The target is HisF, a subunit of bacterial imidazole glycerol phosphate synthase: MLKKRLIPKFLLRDGRLVKYTCFFDNERIAGNPVTTAKVYNDYGVDELIVLDIVPSAASRARVEDIIGRMSEEIFMPFTVGGGVKTAEDVNALLRAGADKVSINSEAVRRPEFVREAARTFGDQCITVSIDYKRIGSHHASVYIDGGREHVALDPVEWALRCEDLHCGEILMSSIDRDGTMQGYDLEMINTLTKRLGVPMIVSGGCGSLQHAIDALEAGASAVAISSMFLFTDHSPIKLRSHLASRGLDVRTSASSRN

The starting design is an 86-residue minibinder: GDGEVRLTNRSADATTRATINGRDVEIRIEPNSRRDPRRNRFRVRLTITLEDGREIPQTVRFRDDDARSAKGEAPAAVEAMEIRVS

The predicted pose of the binder on its target:
């Protein structure tokens, strides 16, 4: 059985690690992505997610260089996304040293790209990222292009279609909960865990250890956590130990030295 | 298929056959694969050769499990494939 995962999420702008306090509001430079990845490697985090939030042709080589440098320093799997549009983009990121590649807007625009990428590189390498926003209590819609473009797709049905296209993993990101620190969207987790067969990572709303526990107990395979959250009063060791004490099946950092 | 992946001083000789997504492939472990001595973790660089001759580079990172040898050897190819599918 898959163990539950705790995954820091890095946002990159022009090769620098950045953070936002409220949905692209109050951007602050959070440090060097390679140095920060080394810190998380020493903490023993389960995985990393790295998203280039302003991808361009000019920035791609810089991102690939950063990924290559991170790849030489870390031993946990990491997923890279941002501006992935072609099989050549996927190949370049895997060659640079990523374990997985995240596809978002292009999956919506060209769903068959997901199938092509999964068949070429293996299902396990392909994550589909789904950004969604709730409009009222009963409606949710998919958004693309960093939340700028509304798409008339139900996020649950889109997730199921992506699984049918053979993606290996889904990242569900709540736009309306991002930065609120009021908890993950448990209703979405409960709905999807009953219908998806692939692992699901959830993002948006984490503000405490209890929020991560709630999401994992609701059925998420993993939680994505802002890097700022991990640098505050919480450590990956303490969070993992707390989850284990509650009986969640998590990876331990206290293995014997081999 | 079931197999064992090992890192050796001749990493180009660490070739095995496996099935990935219903396709038979040949997997070659590249010499720039590494073990983390502190946490019993592995970063394995692979070249996967498809039946049509295409070569796909990949990196797979994983931890030794509780059932593994304490010697820090790379996990078996079957277990590596299971990790990547998960």
């Amino acid at each position: 059985m898959l163990k539950k995962r705790l995954i820091p999420k890095f946002l990159l702008r022009d090769g620098r690690l950045v953070k936002y306090t409220c949905f692209f509001d109050n951007e602050r430079i959070a440090g060097n992505p390679v140095t920060t990845a080394k810190v998380y490697n020493d903490y023993g985090v389960d995985e990393l997610i790295v998203l280039d939030i302003v991808p361009s042709a000019a920035s791609r080589a810089r991102v690939e260089d950063i990924i290559g440098r991170m790849s030489e320093e870390i031993f946990m799997p990491f997923t890279v996304g941002g501006g992935v549009k072609t099989a050549e983009d996927v190949n370049a990121l895997l060659r640079a040293g990523a374990d997985k590649v995240s596809i978002n807007s292009e999956a919506v625009r060209r769903p068959e790209f997901v199938r092509e990428a999964a068949r070429t590189f293996g299902d396990q390498c392909i994550t589909v990222s789904i950004d969604y926003k709730r409009i009222g209590s009963h409606h949710a819609s998919v958004y693309i292009d960093g939340g700028r473009e509304h798409v008339a797709l139900d996020p649950v049905e889109w997730a199921l279609r992506c699984e049918d296209l053979h993606c290996g993993e889904i990242l569900m990101s709540s736009i309306d909960r991002d930065g609120t620190m009021q908890g993950y969207d448990l209703e979405m987790i409960n709905t999807l865990t009953k219908r998806l067969g692939v692992p699901m990572i959830v993002s948006g709303g984490c503000g405490s250890l209890q929020h991560a526990i709630d999401a994992l107990e609701a059925g998420a395979s993993a939680v994505a956590i802002s890097s700022m959250f991990l640098f505050t009063d919480h450590s990956p060791i303490k969070l993992r130990s707390h989850l284990a004490s509650r009986g969640l099946d998590v990876r331990t950092s206290a293995s014997s030295r081999n | 298929g079931d197999g064992e992946v090992r890192l050796t001083n001749r990493s180009a000789d660490a070739t095995t056959r496996a099935t990935i997504n219903g396709r038979d492939v040949e997997i070659r472990i590249e010499p720039n694969s590494r073990r983390d001595p502190r946490r019993n973790r592995f970063r394995v660089r692979l070249t996967i050769t498809l039946e049509d001759g295409r070569e796909i580079p990949q990196t797979v990172r994983f931890r030794d499990d509780d059932a593994r040898s304490a010697k820090g050897e790379a996990p078996a190819a079957v277990e590596a494939m299971e990790i990547r599918v998960s």

The site on HisF includes a loop carrying Phe75, Met76 and Pro77, the nearby Asp99, a helix running through Arg119, Thr120 and Phe121, and Arg251 near the C terminus. At the start, the binder lays its fifth strand across this surface, with its Ile56 against the target's Phe121 and its Arg61 paired with Asp99. All structures and binding effects described here are computed, not measured. Each step alters the parent, meaning the best design so far, and is compared with it.

The first step combines R63L, in a binder loop, with V85P, in the seventh strand, and scores below the parent. Arg63 had rested against the target's Arg251 and hydrogen-bonded to the Thr252 backbone, while Val85 had no lasting contact. The variant cannot be placed reliably on the target. Leucine removes a hydrogen-bond donor and proline tends to disrupt strands, so either change could be responsible.

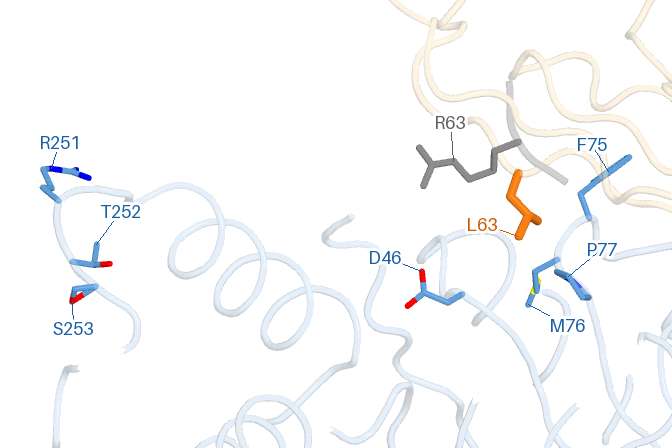
R63L near the target's Phe75, Met76, Arg251 and Thr252, with the old side chain gray, the new one orange and target residues blue. Each close-up shows one of several predicted models, with close polar atoms joined by dashes; the text counts only contacts that most of the models share.

With A70Y, in the sixth strand, predicted affinity falls. Neither the alanine nor the tyrosine holds a contact with HisF, so the interface offers no clear explanation, and the starting design remains the parent.

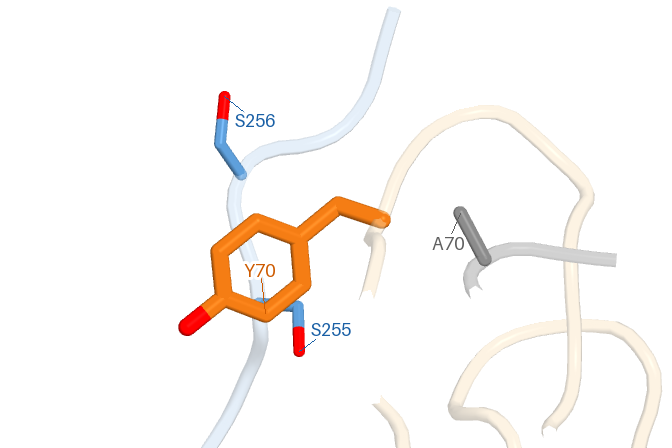
A70Y, with the old binder laid onto the new pose, near the target's Ser255 and Ser256.

Next come N40D, in a loop, and G72F, in the sixth strand, which together score far above the parent. Position 40 stays off the target, and the new Phe72 only grazes HisF's Gln124, but the binder moves. Its Arg34 and Asp36 leave the target's Phe75, and its Arg39 releases the Asp42 backbone. In exchange, binder Arg54 hydrogen-bonds to the backbone of the target's Arg119 and Thr120, and binder Pro57 settles against Phe121. The gain probably comes from this new seating, though it cannot be assigned to one change. Both are carried forward.

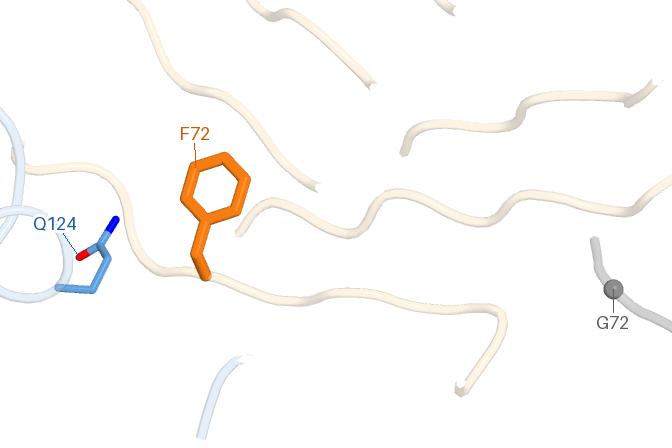
G72F, with the old binder laid onto the new pose, beside the target's Gln124.

R63L, now made alone, scores far below this new parent. In the shifted pose, Arg63 hydrogen-bonds to the backbone of the target's Asp46 and lies against Phe75, Met76 and Arg251, despite sharing the last one's charge. Leucine keeps Phe75 and Arg251 but loses Met76 and the hydrogen bond, and binder Arg54 also lets go of the target's helix. A shorter, branched hydrocarbon seems a poor fit for this partly polar spot.

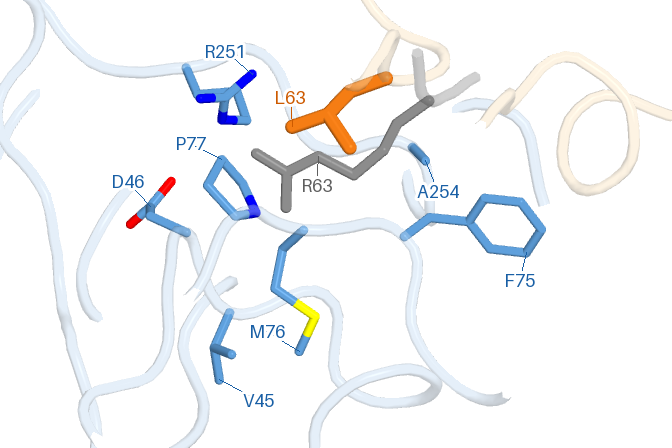
R63L among the target's Asp46, Phe75, Met76 and Arg251.

Pairing R63K with D66Y in the same loop sends predicted affinity sharply down. Lys63 still lies on the target's Phe75 and Met76 and finds the Val45 backbone, but it no longer packs against Arg251, and its charge sits near both that residue and Arg240. Tyr66 loses the aspartate's faint touch on Arg251, and binder Arg54 and Pro57 lose the helix contacts they had gained. Less charge compensation near the target's arginines is a plausible cause, although the two changes cannot be separated.

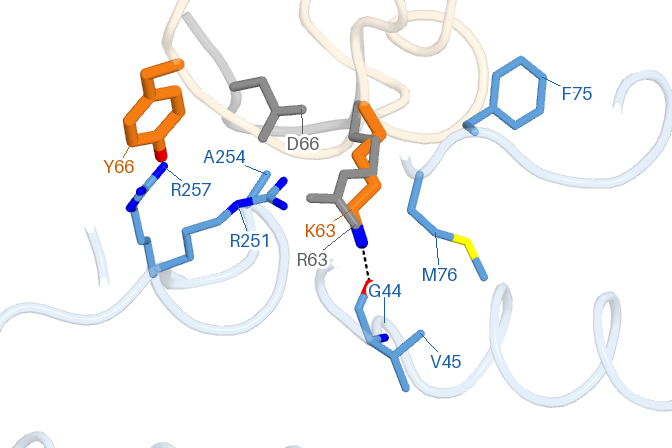
R63K and D66Y near the target's Val45, Phe75, Met76 and Arg251.

P75V, in the loop after the sixth strand, scores well below the parent. The binder's Pro75 sits against the target's Thr120, Phe121 and Gly122, whereas valine makes no stable contact. The binder slides back toward its starting arrangement, regaining the old contacts of its Arg34, Asp36 and Arg39 and giving up the newer ones of Arg54 and Pro57. The proline ring probably both supplies packing and shapes the loop against the end of the helix.

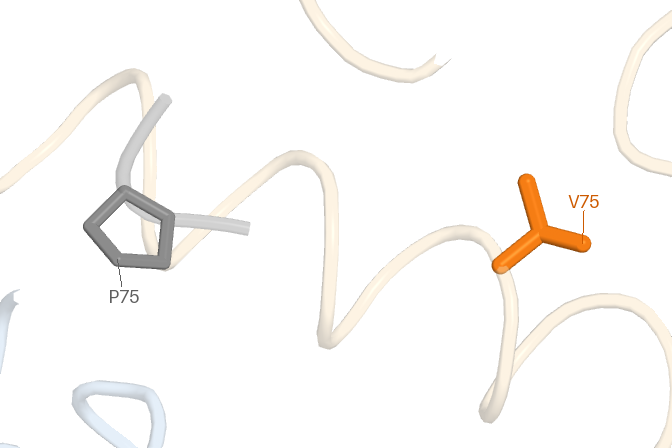
P75V, with the old binder laid onto the new pose and no target residue close enough to draw.

Predicted affinity rises with R63Q. Glutamine preserves the arginine's packing on the target's Pha75-to-Arg251 patch, touching Phe75, Met76 and Arg251, without bringing a positive charge to it. The hydrogen bond to Asp46 is absent in this model, so it is evidently dispensable. Next door, binder Asp64 gains a salt bridge to the target's Arg251 and hydrogen bonds to Ser253 and the Ala254 backbone. Relief of repulsion with the packing intact is the likely reason, and Gln63 joins the parent.

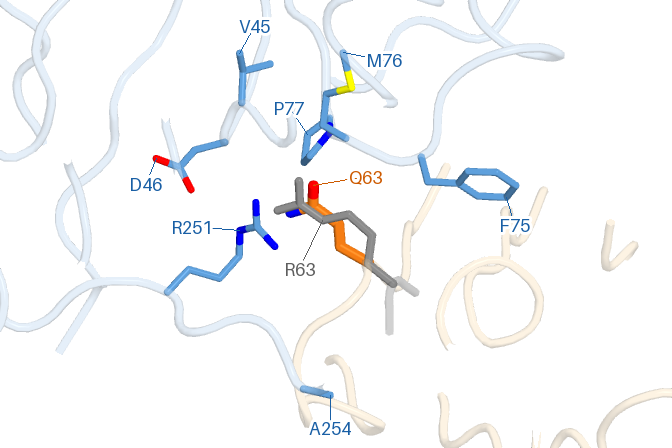
R63Q beside the target's Phe75, Met76, Arg251 and Ala254.

The two loop changes R41E and Q63E bring a large fall in predicted affinity. Binder Arg41 and Gln63 had both rested on the target's Phe75, and with glutamates in their place no dependable pose emerges. Added negative charge may be unwelcome near the target's Asp46 and Glu73, but there are no reliable contacts to test that idea or to apportion the loss.

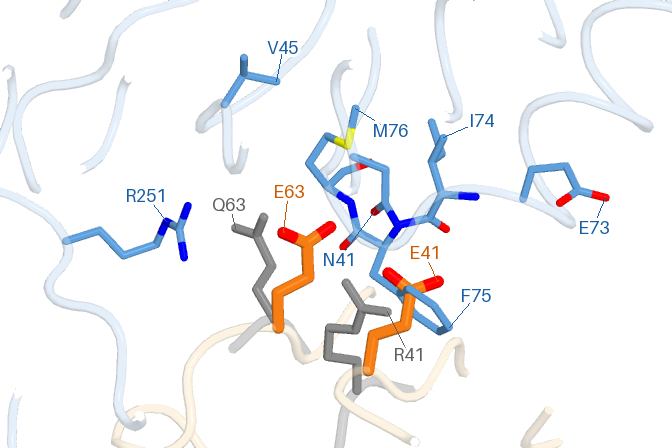
R41E and Q63E, laid onto the earlier design's pose, near the target's Asn41, Glu73, Phe75 and Arg251.

A74P, in the loop beside the binder's Pro75, scores above the parent and is kept. Alanine made no lasting contact, and proline only brushes the target's Arg119 and Thr120, yet the pose adjusts. Binder Arg41 now hydrogen-bonds to the side chain and backbone of the target's Asn41. Against that, binder Arg43 leaves the target's Glu72, Arg54 loses its bond to Thr120, and Arg23 comes close to the like-charged Arg119. With such a mixed exchange, a stiffer loop is a reasonable guess at the benefit.

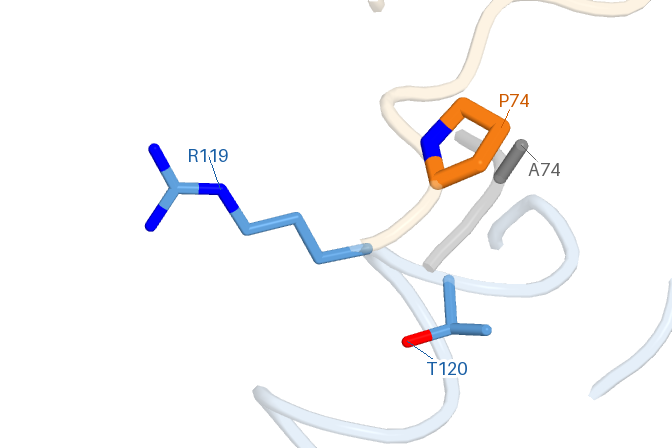
A74P, with the old binder laid onto the new pose, next to the target's Arg119 and Thr120.

Making R61Q in the fifth strand along with A70K in the sixth scores far below the parent. Arg61 is richly connected: it hydrogen-bonds to the backbone of the target's Ser71, Ile74 and Gly97, packs along Phe75 through Phe78, and forms a salt bridge with Asp99. Glutamine manages only packing on Pro77 and a hydrogen bond to Asp99. Lys70 loses the contact that Ala70 now makes with the target's Gln124. The binder shifts, and its Arg43 picks up part of the Ile74 to Phe78 stretch. Losing the long, charged Arg61 looks like the main cost, though neither change is tested alone.

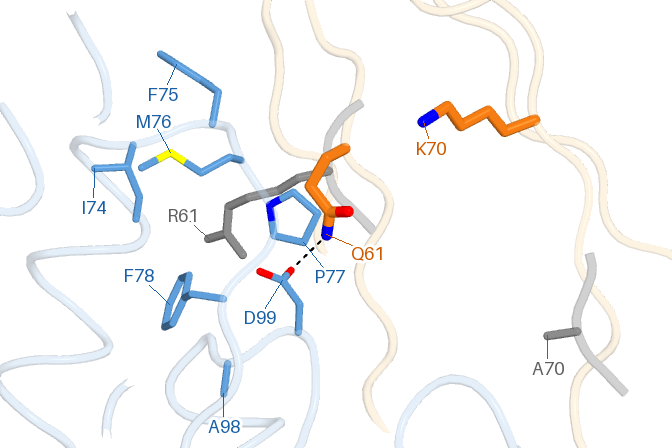
R61Q and A70K, with the target's Ile74 to Phe78, Ala98 and Asp99 drawn.

E73Y lowers predicted affinity. The binder's Glu73, in the loop just before the two prolines, holds the target's Arg119 through a salt bridge, packing and a backbone-to-backbone hydrogen bond. Tyrosine retains none of this, and as the pose moves, binder Arg41 loses its bonds to the target's Asn41. An acidic partner appears to suit Arg119 better than an aromatic one.

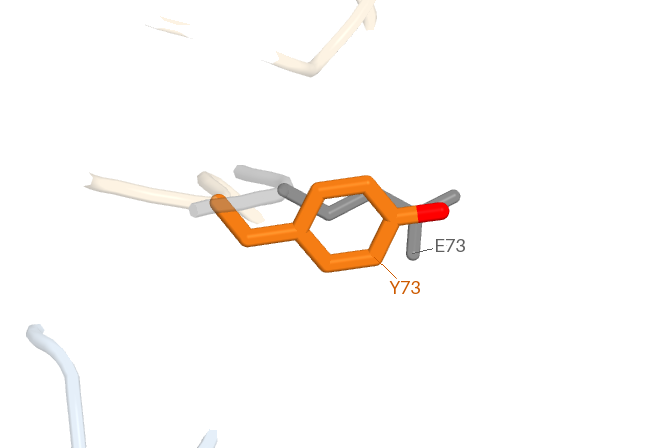
E73Y, with the old binder laid onto the new pose and no target residue within drawing distance.

When F72L is tried, predicted affinity drops steeply. In the current parent, the binder's Phe72 lies against the target's Phe121 and Gly122, while leucine merely skims Gln124. The binder shifts, and both its Glu73 and Arg61 lose backbone hydrogen bonds, to the target's Arg119 and Asp99 respectively. Hydrophobicity alone seems insufficient here, and the broad, flat ring probably helps hold the whole pose.

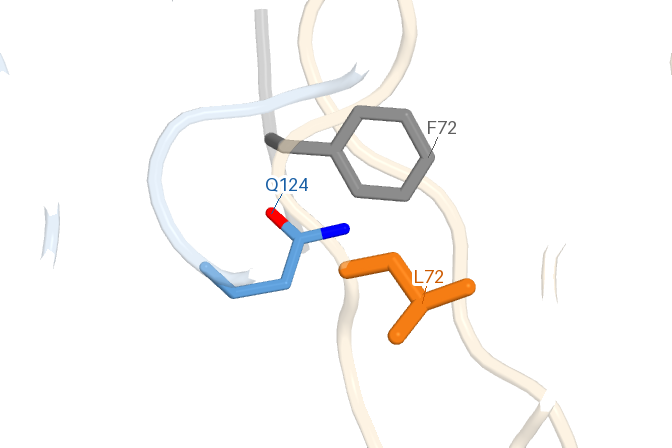
F72L, with the old binder laid onto the new pose, near the target's Gln124.

Q63N scores far below the parent. By now Gln63 hydrogen-bonds to the backbone of the target's Val45 and Asp46 as well as packing on Phe75, Met76 and Arg251. Asparagine offers the same amide on a side chain one carbon shorter and keeps only the Arg251 contact, which suggests that reach matters as much as polarity.

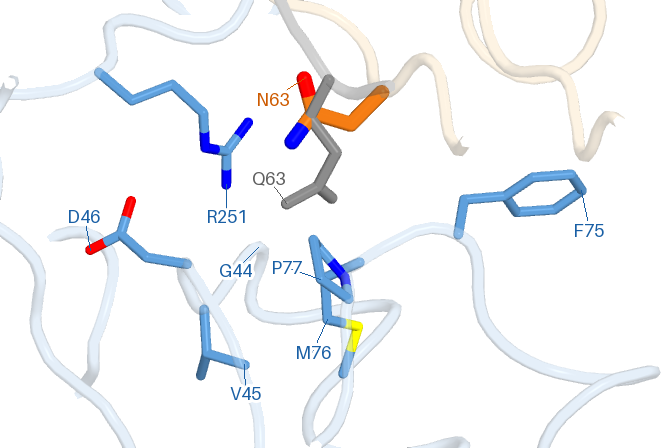
Q63N near the target's Val45, Asp46, Phe75, Met76 and Arg251.

For R43Y, in the fourth strand, the fall in predicted affinity is large. Arg43 donates a hydrogen bond to the backbone of the target's Ser71, and tyrosine trades it for packing on Ser71 and Phe75. The pose shifts, costing hydrogen bonds from binder Arg41, Glu55 and Gln58 to the target's Asn41, Asn91 and Phe121. The rigid ring apparently gains local contact at the expense of the wider fit.

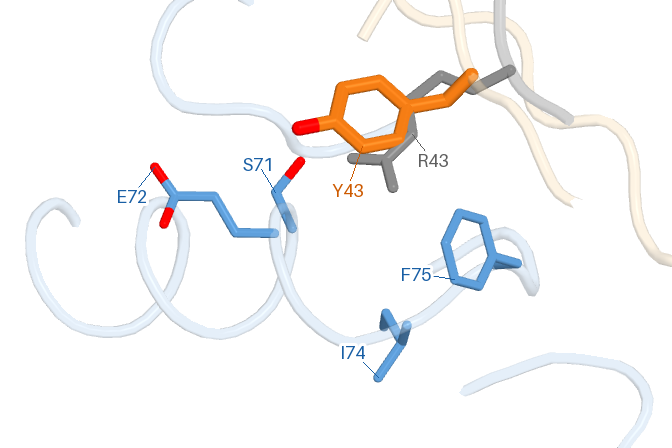
R43Y beside the target's Ser71, Glu72, Ile74 and Phe75.

The best design carries N40D, R63Q, G72F and A74P. It scores far above the starting design, and its interface is predicted with confidence: GDGEVRLTNRSADATTRATINGRDVEIRIEPNSRRDPRRDRFRVRLTITLEDGREIPQTVRFQDDDARSAKFEPPAAVEAMEIRVS

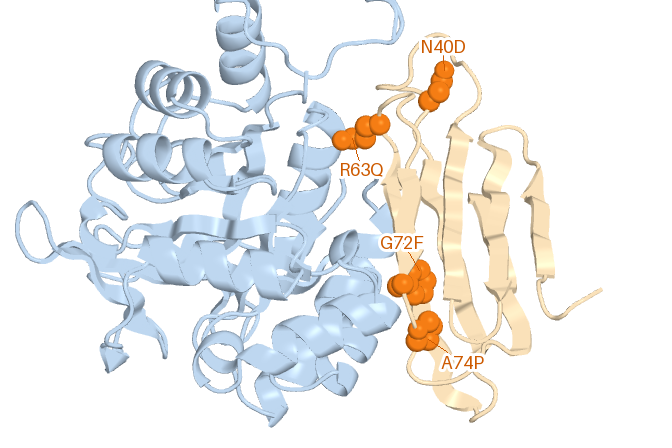
The final complex, with HisF pale blue, the binder pale orange and the side chains that differ from the start as orange spheres.

The predictions favor a binder that holds both the Phe75 loop and the Arg119 to Phe121 helix of HisF. On the loop side, they favor arginine at binder position 61, reaching backbone carbonyls and the target's Asp99, with arginines at 41 and 43 bonding to the target's Asn41 and Ser71. The evidence for 41 and 61 comes from contacts and paired changes only. Position 63 does best with glutamine, which is neutral, polar and long enough to span the target's Phe75, Met76 and Arg251.

On the helix side, the models prefer an aromatic ring at binder position 72 against the target's Phe121, an acid at 73 for Arg119, and prolines at 74 and 75. They disfavor shorter side chains at 63, leucine at 72, valine at 75, and tyrosine at 43, 70 or 73. Glutamates placed together at 41 and 63 are also best avoided, as is any local gain in packing that pulls the binder out of its modelled pose.